The target was a homing endonuclease LAGLIDADG domain-containing protein from Candidatus Pacearchaeota.

Target sequence: MKLPPEFPEEYFEKKGNKPVKIKPYNSSYKKIAKEYQKKLDKILKPIGVKSIHKGATALGISGKGDIEFGVYPKRSQFDKTLVALINHFRGIKQLNYGFAQFTERYKGQEMEVVVINEGDYATLDKKLDSYLKRHPKIAKEYERVKTESAYSAKEYSRAKDSFMRKIIKRL

Starting minibinder sequence: RKYRLKFEFWKAMNGEREIRNVDDVDEALDDVEEFIEEVEDELEEEDLSDEDREELEEVLEEVEKEKGLYEVVREVFA

This is the structural model for those sequences.
Amino acid sequence: MKLPPEFPEEYFEKKGNKPVKIKPYNSSYKKIAKEYQKKLDKILKPIGVKSIHKGATALGISGKGDIEFGVYPKRSQFDKTLVALINHFRGIKQLNYGFAQFTERYKGQEMEVVVINEGDYATLDKKLDSYLKRHPKIAKEYERVKTESAYSAKEYSRAKDSFMRKIIKRL
Amino acid sequence: RKYRLKFEFWKAMNGEREIRNVDDVDEALDDVEEFIEEVEDELEEEDLSDEDREELEEVLEEVEKEKGLYEVVREVFA
Repeated sequence: MKLPPEFPEEYFEKKGNKPVKIKPYNSSYKKIAKEYQKKLDKILKPIGVKSIHKGATALGISGKGDIEFGVYPKRSQFDKTLVALINHFRGIKQLNYGFAQFTERYKGQEMEVVVINEGDYATLDKKLDSYLKRHPKIAKEYERVKTESAYSAKEYSRAKDSFMRKIIKRL
Repeated sequence: RKYRLKFEFWKAMNGEREIRNVDDVDEALDDVEEFIEEVEDELEEEDLSDEDREELEEVLEEVEKEKGLYEVVREVFA
């Protein structure tokens, strides 16, 4: 896979130097994610799109404790998906053409929903998720990289980006 | 492709903002318009190569899509 452009140093510096709190994997995350996913998919059903549970909680590894979902509409579905989720969340954490991020609290956990329009980025994101799910040893290495860099939010973000770029080269 | 790289970094930085209301959308639109003006200014440079012109025109087309998206979102919050 072709590597995405590198982030400018300012991107990492804006994260600051405070430690990142890493939480051990909690067996309850799977149940909470399943319950929330049913709610999310109910909103998405009229559009014909489904969500994928992804990230650390889907891999069964430690992380920030956020429960992450990906939504990958076709080009014709992207705007409808955005409108439906904006109407539900009433706020957007990040917005670009072809990408949006939403968050809310559910049963004590932060839910993170990303919408990625059909294209190279959506394909890459799905391949990365699938690769980590199929390679538990690599997922444990990812966990170790995150834990070792958690002393600084800047270094944590840098280490995650570097690790993911190495995985992308193998896809 | 220096203009493509600049645009991708601008897009990442511009999109990393919380949007809760029309005022937030209008702030984002102001930044999008400022970037459009920067691209249009670059397109007017007298020594612009054909390759750079094509790259800037592609970037301009893409940032217009960013603008259109924010306009759609604005309507939802309005």

All structures and binding outcomes described here were predicted by computer, and none was measured.

## Trial 1: Phe9Leu

In the binder's first helix, Phe9, which rested against target Pro8, was replaced by leucine. Predicted affinity was essentially unchanged, and the starting design was retained. Leucine made the same contact, suggesting that the proline did not need an aromatic partner.

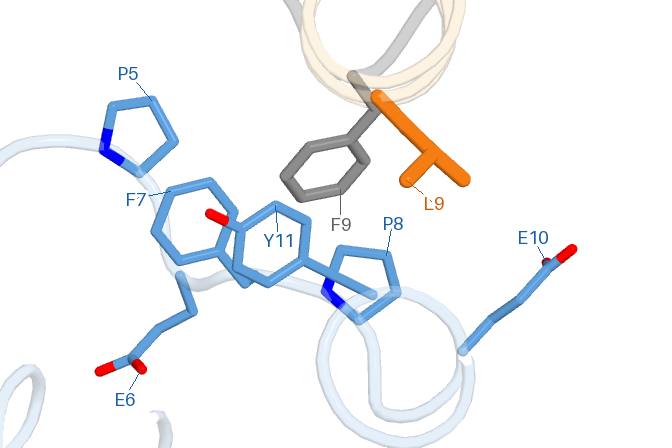
Phe9Leu beside target Pro8, Glu10 and Tyr11, with the old side chain in gray, the new one in orange and target residues in blue. Each close-up shows one of several predicted models, with close polar atoms joined by dashes; only those that persist from model to model count as bonds in the text.

## Trial 2: Arg17Glu

Arg17Glu reversed the charge of a binder loop residue that only grazed target Ile92, Lys93 and Gln94. Computed binding held level, and the replacement was not kept. The glutamate stayed at the margin of Ile92 and Lys93, forming no salt bridge with the lysine.

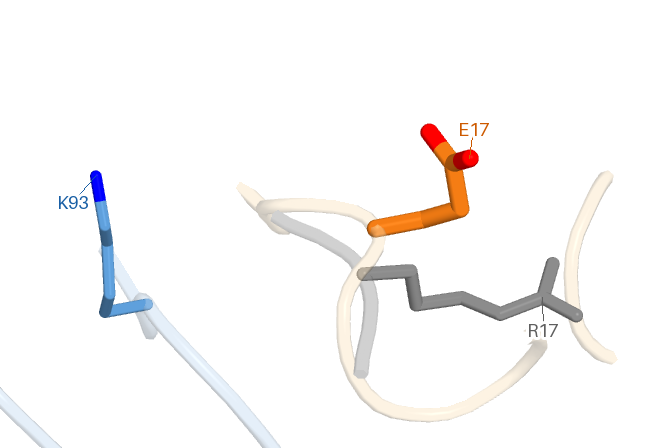
Arg17Glu shown with target Lys93.

## Trial 3: Arg20Glu

Further along the binder loop, Arg20 lay in faint contact with target Arg90 and was changed to glutamate. This made no appreciable difference to predicted affinity. Glu20 merely brushed target Arg90 and Gly91, probably too loosely to profit from the newly opposite charges.

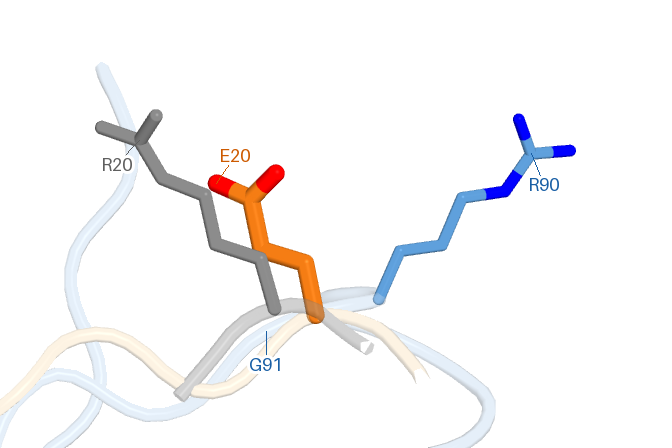
Arg20Glu near target Arg90 and Gly91.

## Trial 4: Arg20Lys

Arg20Lys preserved the binder's positive charge at the same glancing contact with target Arg90. Computed binding again stayed about the same, so arginine remained. Like glutamate, lysine only skimmed target Arg90 and Gly91, consistent with a peripheral position that tolerated either charge.

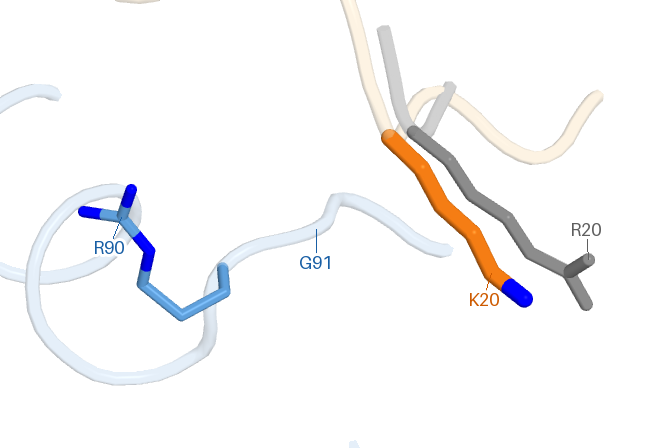
Arg20Lys near target Arg90 and Gly91.

## Trial 5: Glu66Val

Glu66, in the binder's third helix, lay against target Asn96 and Tyr97 and hydrogen-bonded to the Tyr97 backbone. When it was replaced by valine, computed binding went down, and glutamate was retained.

Valine still touched Tyr97, but its short, nonpolar side chain could not supply the hydrogen bond. The backbone bond between binder Gly15 and target Leu95 also disappeared, as did the packing of binder residues 66 and 69 against Asn96. These losses apparently outweighed new contacts elsewhere.

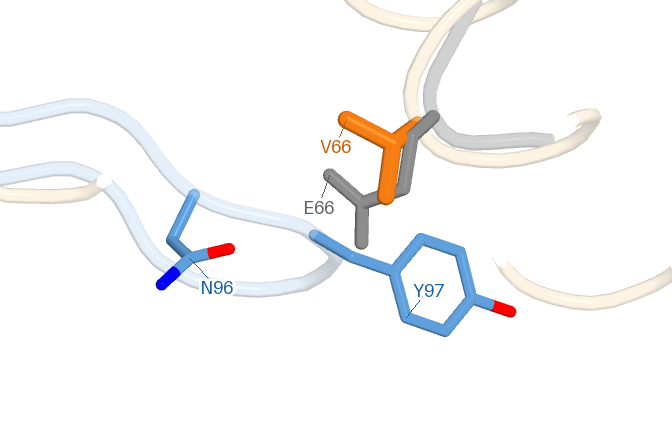
Glu66Val with target Asn96 and Tyr97.

## Trial 6: Gly15Leu

At the end of the binder's first helix, Gly15 formed a backbone-to-backbone hydrogen bond with target Leu95. Gly15Leu gave lower predicted affinity and was discarded. The new residue's backbone bonded to target Gln94 instead, while binder Lys11 lost its backbone bond to target Asn96 and binder Glu18 its salt bridge to target Lys93. Adding a side chain where glycine had none may have disturbed the close approach of the two backbones.

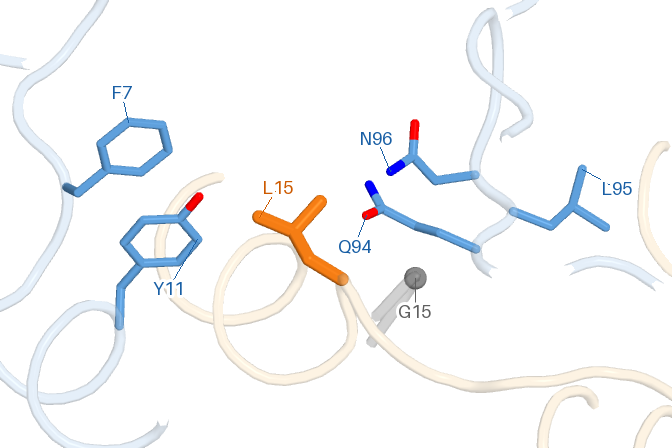
Gly15Leu among target Tyr11, Gln94, Leu95 and Asn96.

## Trial 7: Gly15Glu

Gly15Glu placed a flexible, charged side chain at the binder's backbone link to target Leu95. Computed binding fell, and glycine stayed. Glu15 made only marginal contact with target Tyr11 and residues 94 to 96, and both the Leu95 bond and the bond from binder Lys11 to target Asn96 were lost. Since polar and nonpolar replacements had each done harm, space or backbone geometry seemed the likely constraint.

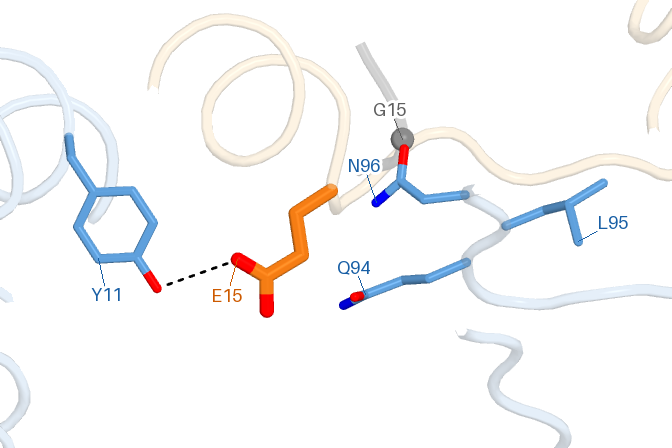
Gly15Glu among target Tyr11, Gln94, Leu95 and Asn96.

## Trial 8: Glu18Val

Binder loop residue Glu18, which packed against target Lys93 and formed a salt bridge with it, was replaced by valine. Predicted affinity scarcely moved, and the replacement was not adopted. Valine had only slight contact with target Ile92 and Lys93. The lost bridge may have been worth little, as is common when charged groups can interact with water instead.

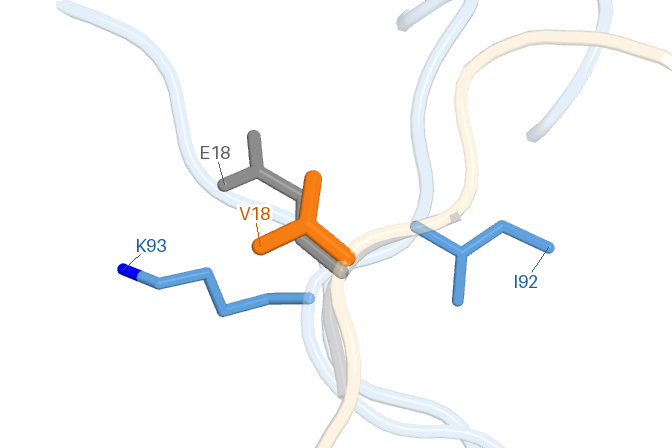
Glu18Val beside target Ile92 and Lys93.

## Trial 9: Phe9Met

Phe9Met exchanged the binder's aromatic ring at target Pro8 for a flexible, sulfur-containing chain. Computed binding was comparable to that of the starting design, which remained the best design so far. Methionine met Pro8 just as leucine had, implying that various nonpolar shapes could serve there.

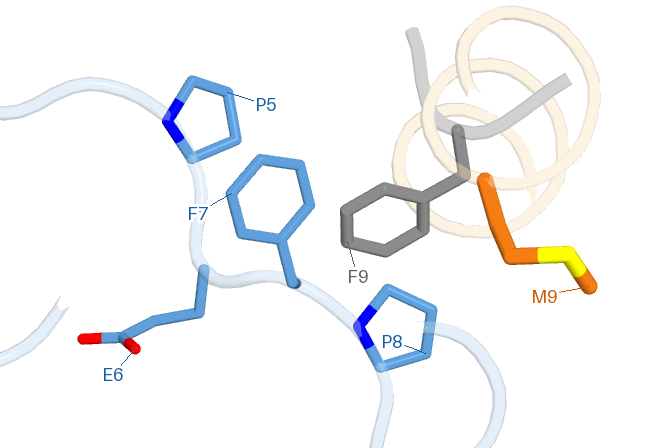
Phe9Met alongside target Pro5, Glu6, Phe7 and Pro8.

## Trial 10: Gly15Ile

Gly15Ile introduced a β-branched residue where the binder's backbone bonded to that of target Leu95. Predicted affinity was lower, and the replacement was dropped. Isoleucine sat loosely by target Tyr11 and residues 94 to 96, without the Leu95 bond. Leucine and glutamate had also lost this bond, making its loss a plausible common cause.

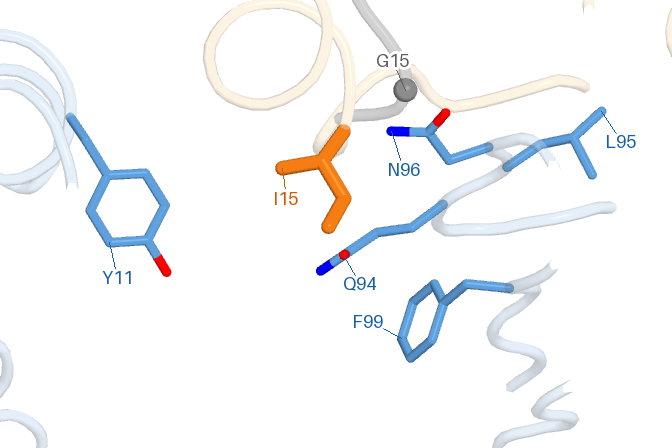
Gly15Ile with target Tyr11, Gln94, Leu95, Asn96 and Phe99.

## Trial 11: Glu66Gln

Glu66Gln removed the charge but kept the approximate shape of the binder residue contacting target Asn96 and Tyr97. Computed binding went down, so glutamate was kept.

Glutamine preserved the bond to the Tyr97 backbone and added one to Asn96, but it no longer packed against Tyr97, and binder Lys11 lost its bond to Asn96. Together with the valine result, this suggested that the carboxylate itself mattered.

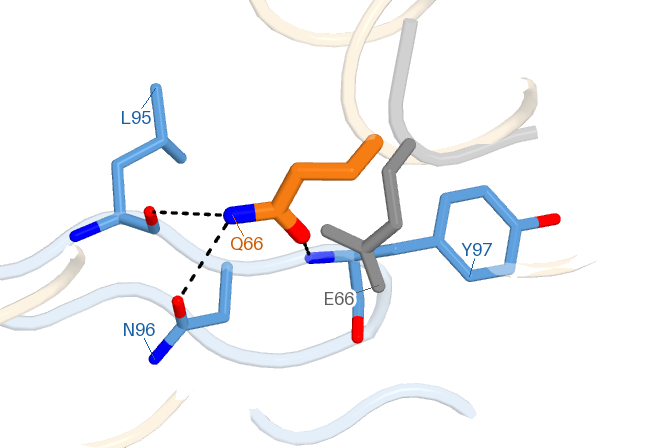
Glu66Gln with target Leu95, Asn96 and Tyr97.

## Trial 12: Leu5Gln

Leu5, early in the binder's first helix, had no persistent contact with the target and was replaced by glutamine. Computed binding went up, and this variant became the best design so far. Gln5 packed against target Pro8, extending the interface along the helix. A polar amide may also have suited this edge position better than leucine did.

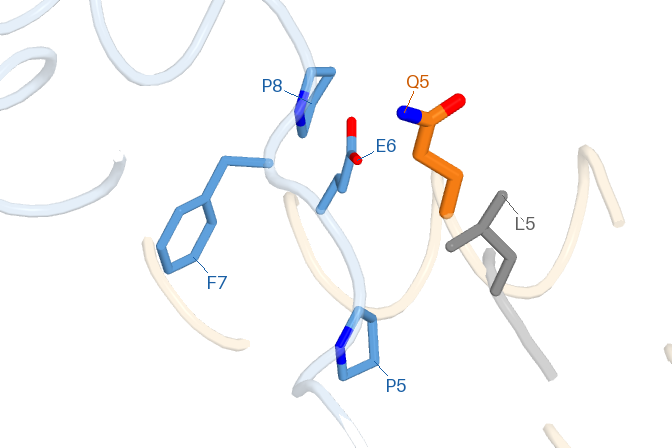
Leu5Gln alongside target Pro5, Glu6, Phe7 and Pro8.

## Trial 13: Glu8Met

With Gln5 carried forward, Glu8Met altered the residue of the binder's first helix that leaned on target Pro5. Predicted affinity was much as before, and Glu8 stayed. Methionine reproduced the contact, which evidently gained little from a more hydrophobic partner.

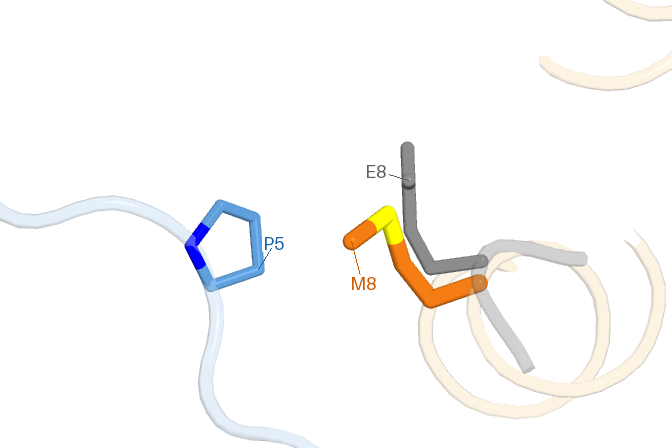
Glu8Met beside target Pro5.

## Trial 14: Glu66Arg

Glu66Arg put a longer, positive side chain where the binder's glutamate touched target Asn96 and Tyr97 and bonded to the Tyr97 backbone. Predicted affinity was far lower than for the best design so far, and the replacement was rejected.

Arginine packed against both residues and hydrogen-bonded to target Asn96 and the Leu95 backbone, but the Tyr97 bond was gone. Binder Lys11 and Leu69 also lost their respective bond and packing with Asn96. The decline with neutral residues and the steeper one with arginine pointed to a preference for negative charge, although the contacts showed no salt bridge to explain it.

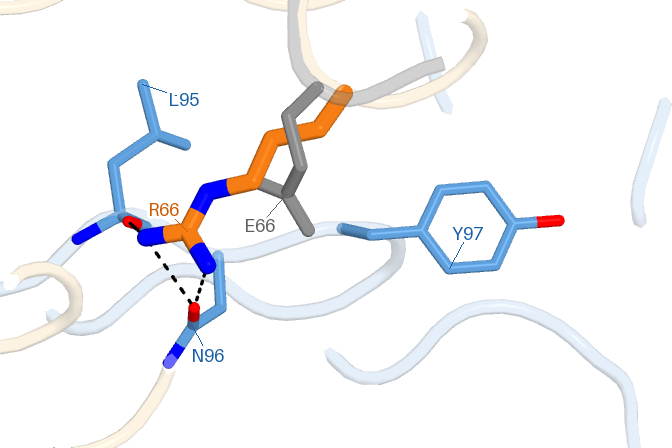
Glu66Arg with target Leu95, Asn96 and Tyr97.

## Trial 15: Val72Phe

In the binder's third helix, Val72 hardly reached target Asp79. Its replacement by phenylalanine gave higher predicted affinity and joined Gln5 in the best design so far. The ring packed against Asp79 and Val83 on a target helix, and binder Phe77 gained contact with target Ile92. The larger side chain probably filled a gap that valine could not span.

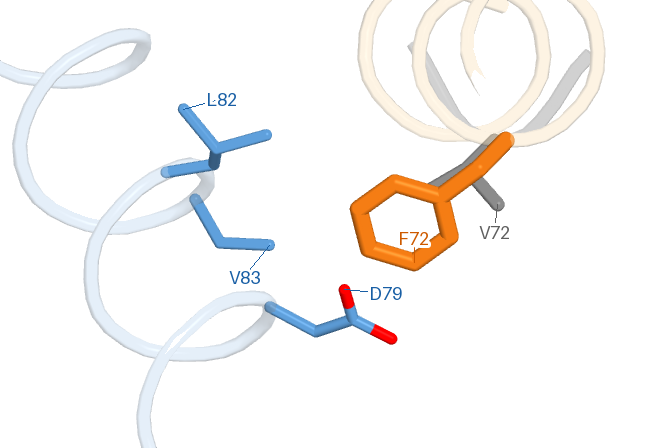
Val72Phe near target Asp79, Leu82 and Val83.

## Trial 16: Met13Asp

Met13, in the binder's first helix, lay against target Lys14 and was changed to aspartate. Computed binding remained steady, and methionine was retained. Asp13 formed a salt bridge with the lysine, apparently an even trade for the packing it gave up.

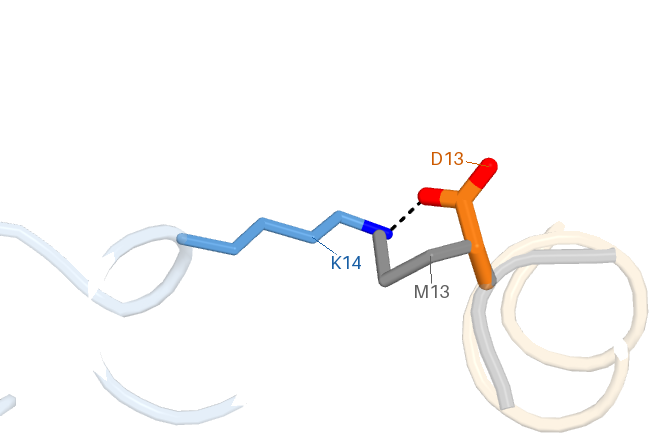
Met13Asp beside target Lys14.

## Trial 17: Phe72Leu

Phe72Leu substituted a smaller aliphatic side chain for the binder ring that contacted target Asp79 and Val83. Computed binding went down, so phenylalanine stayed. Leucine reached Asp79 but not Val83, and binder Phe77 and Glu8 lost their packing against target Ile92 and Pro5, respectively. As with valine, insufficient reach was the likely weakness.

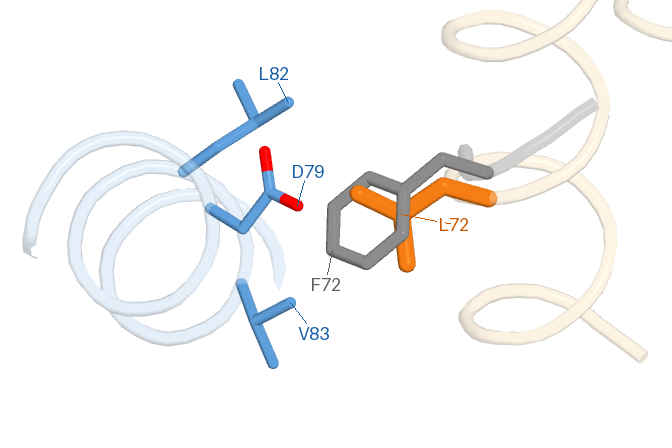
Phe72Leu near target Asp79, Leu82 and Val83.

## Trial 18: Phe9Leu

Phe9Leu was repeated in the best design so far, where binder Phe9 now touched target Glu10 and Tyr11 as well as Pro8. Predicted affinity showed no real change, and the replacement was not kept. Leucine maintained all of these contacts, again suggesting that the ring was dispensable.

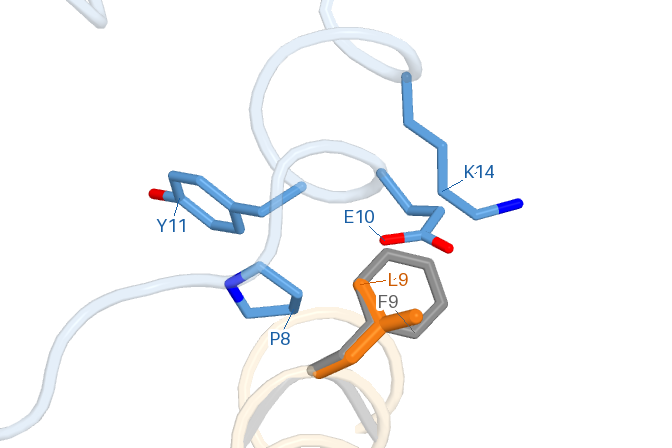
Phe9Leu with target Pro8, Glu10, Tyr11 and Lys14.

## The final design and the target's preferences

The best design overall was Leu5Gln+Val72Phe, whose predicted affinity was far higher than that of the starting design and whose interface was modelled with confidence.

Final sequence: RKYRQKFEFWKAMNGEREIRNVDDVDEALDDVEEFIEEVEDELEEEDLSDEDREELEEVLEEVEKEKGLYEFVREVFA

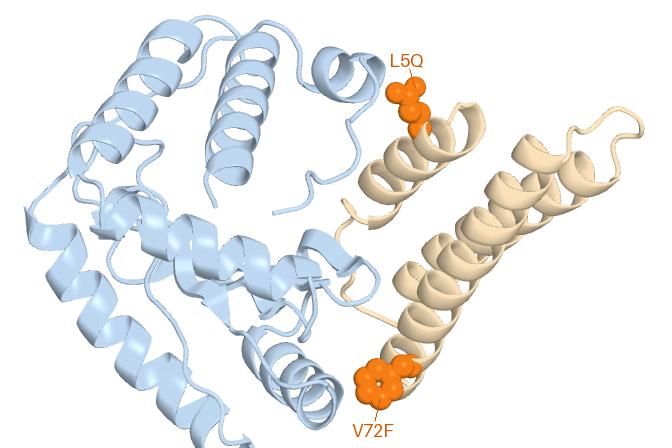
The final complex, with the target in pale blue, the binder in pale orange and the side chains of Leu5Gln+Val72Phe as orange spheres.

The predictions favored a binder anchored along target residues Ile92 to Tyr97. Binder Lys11, Gly15 and Ile19 hydrogen-bonded to this stretch through their backbones, and Glu66 and Tyr70 through their side chains. Beside them, binder Leu69, Val73, Val76 and Phe77 covered a hydrophobic surface including target Ile86, Ile92 and Leu95, although these binder positions were never varied. Computed binding rose when the interface was extended by glutamine at binder position 5, against target Pro8, and by a large aromatic residue at position 72, reaching target Val83.

Binder position 9 accepted each nonpolar residue tried, and the replacements at 8, 13, 17, 18 and 20 mattered little, even when they made or broke a salt bridge. The predictions were stricter elsewhere in the binder, favoring glycine at 15, glutamate at 66 and phenylalanine at 72. They argued against adding bulk at the first, neutralizing or especially reversing the charge at the second, and shrinking the side chain at the third.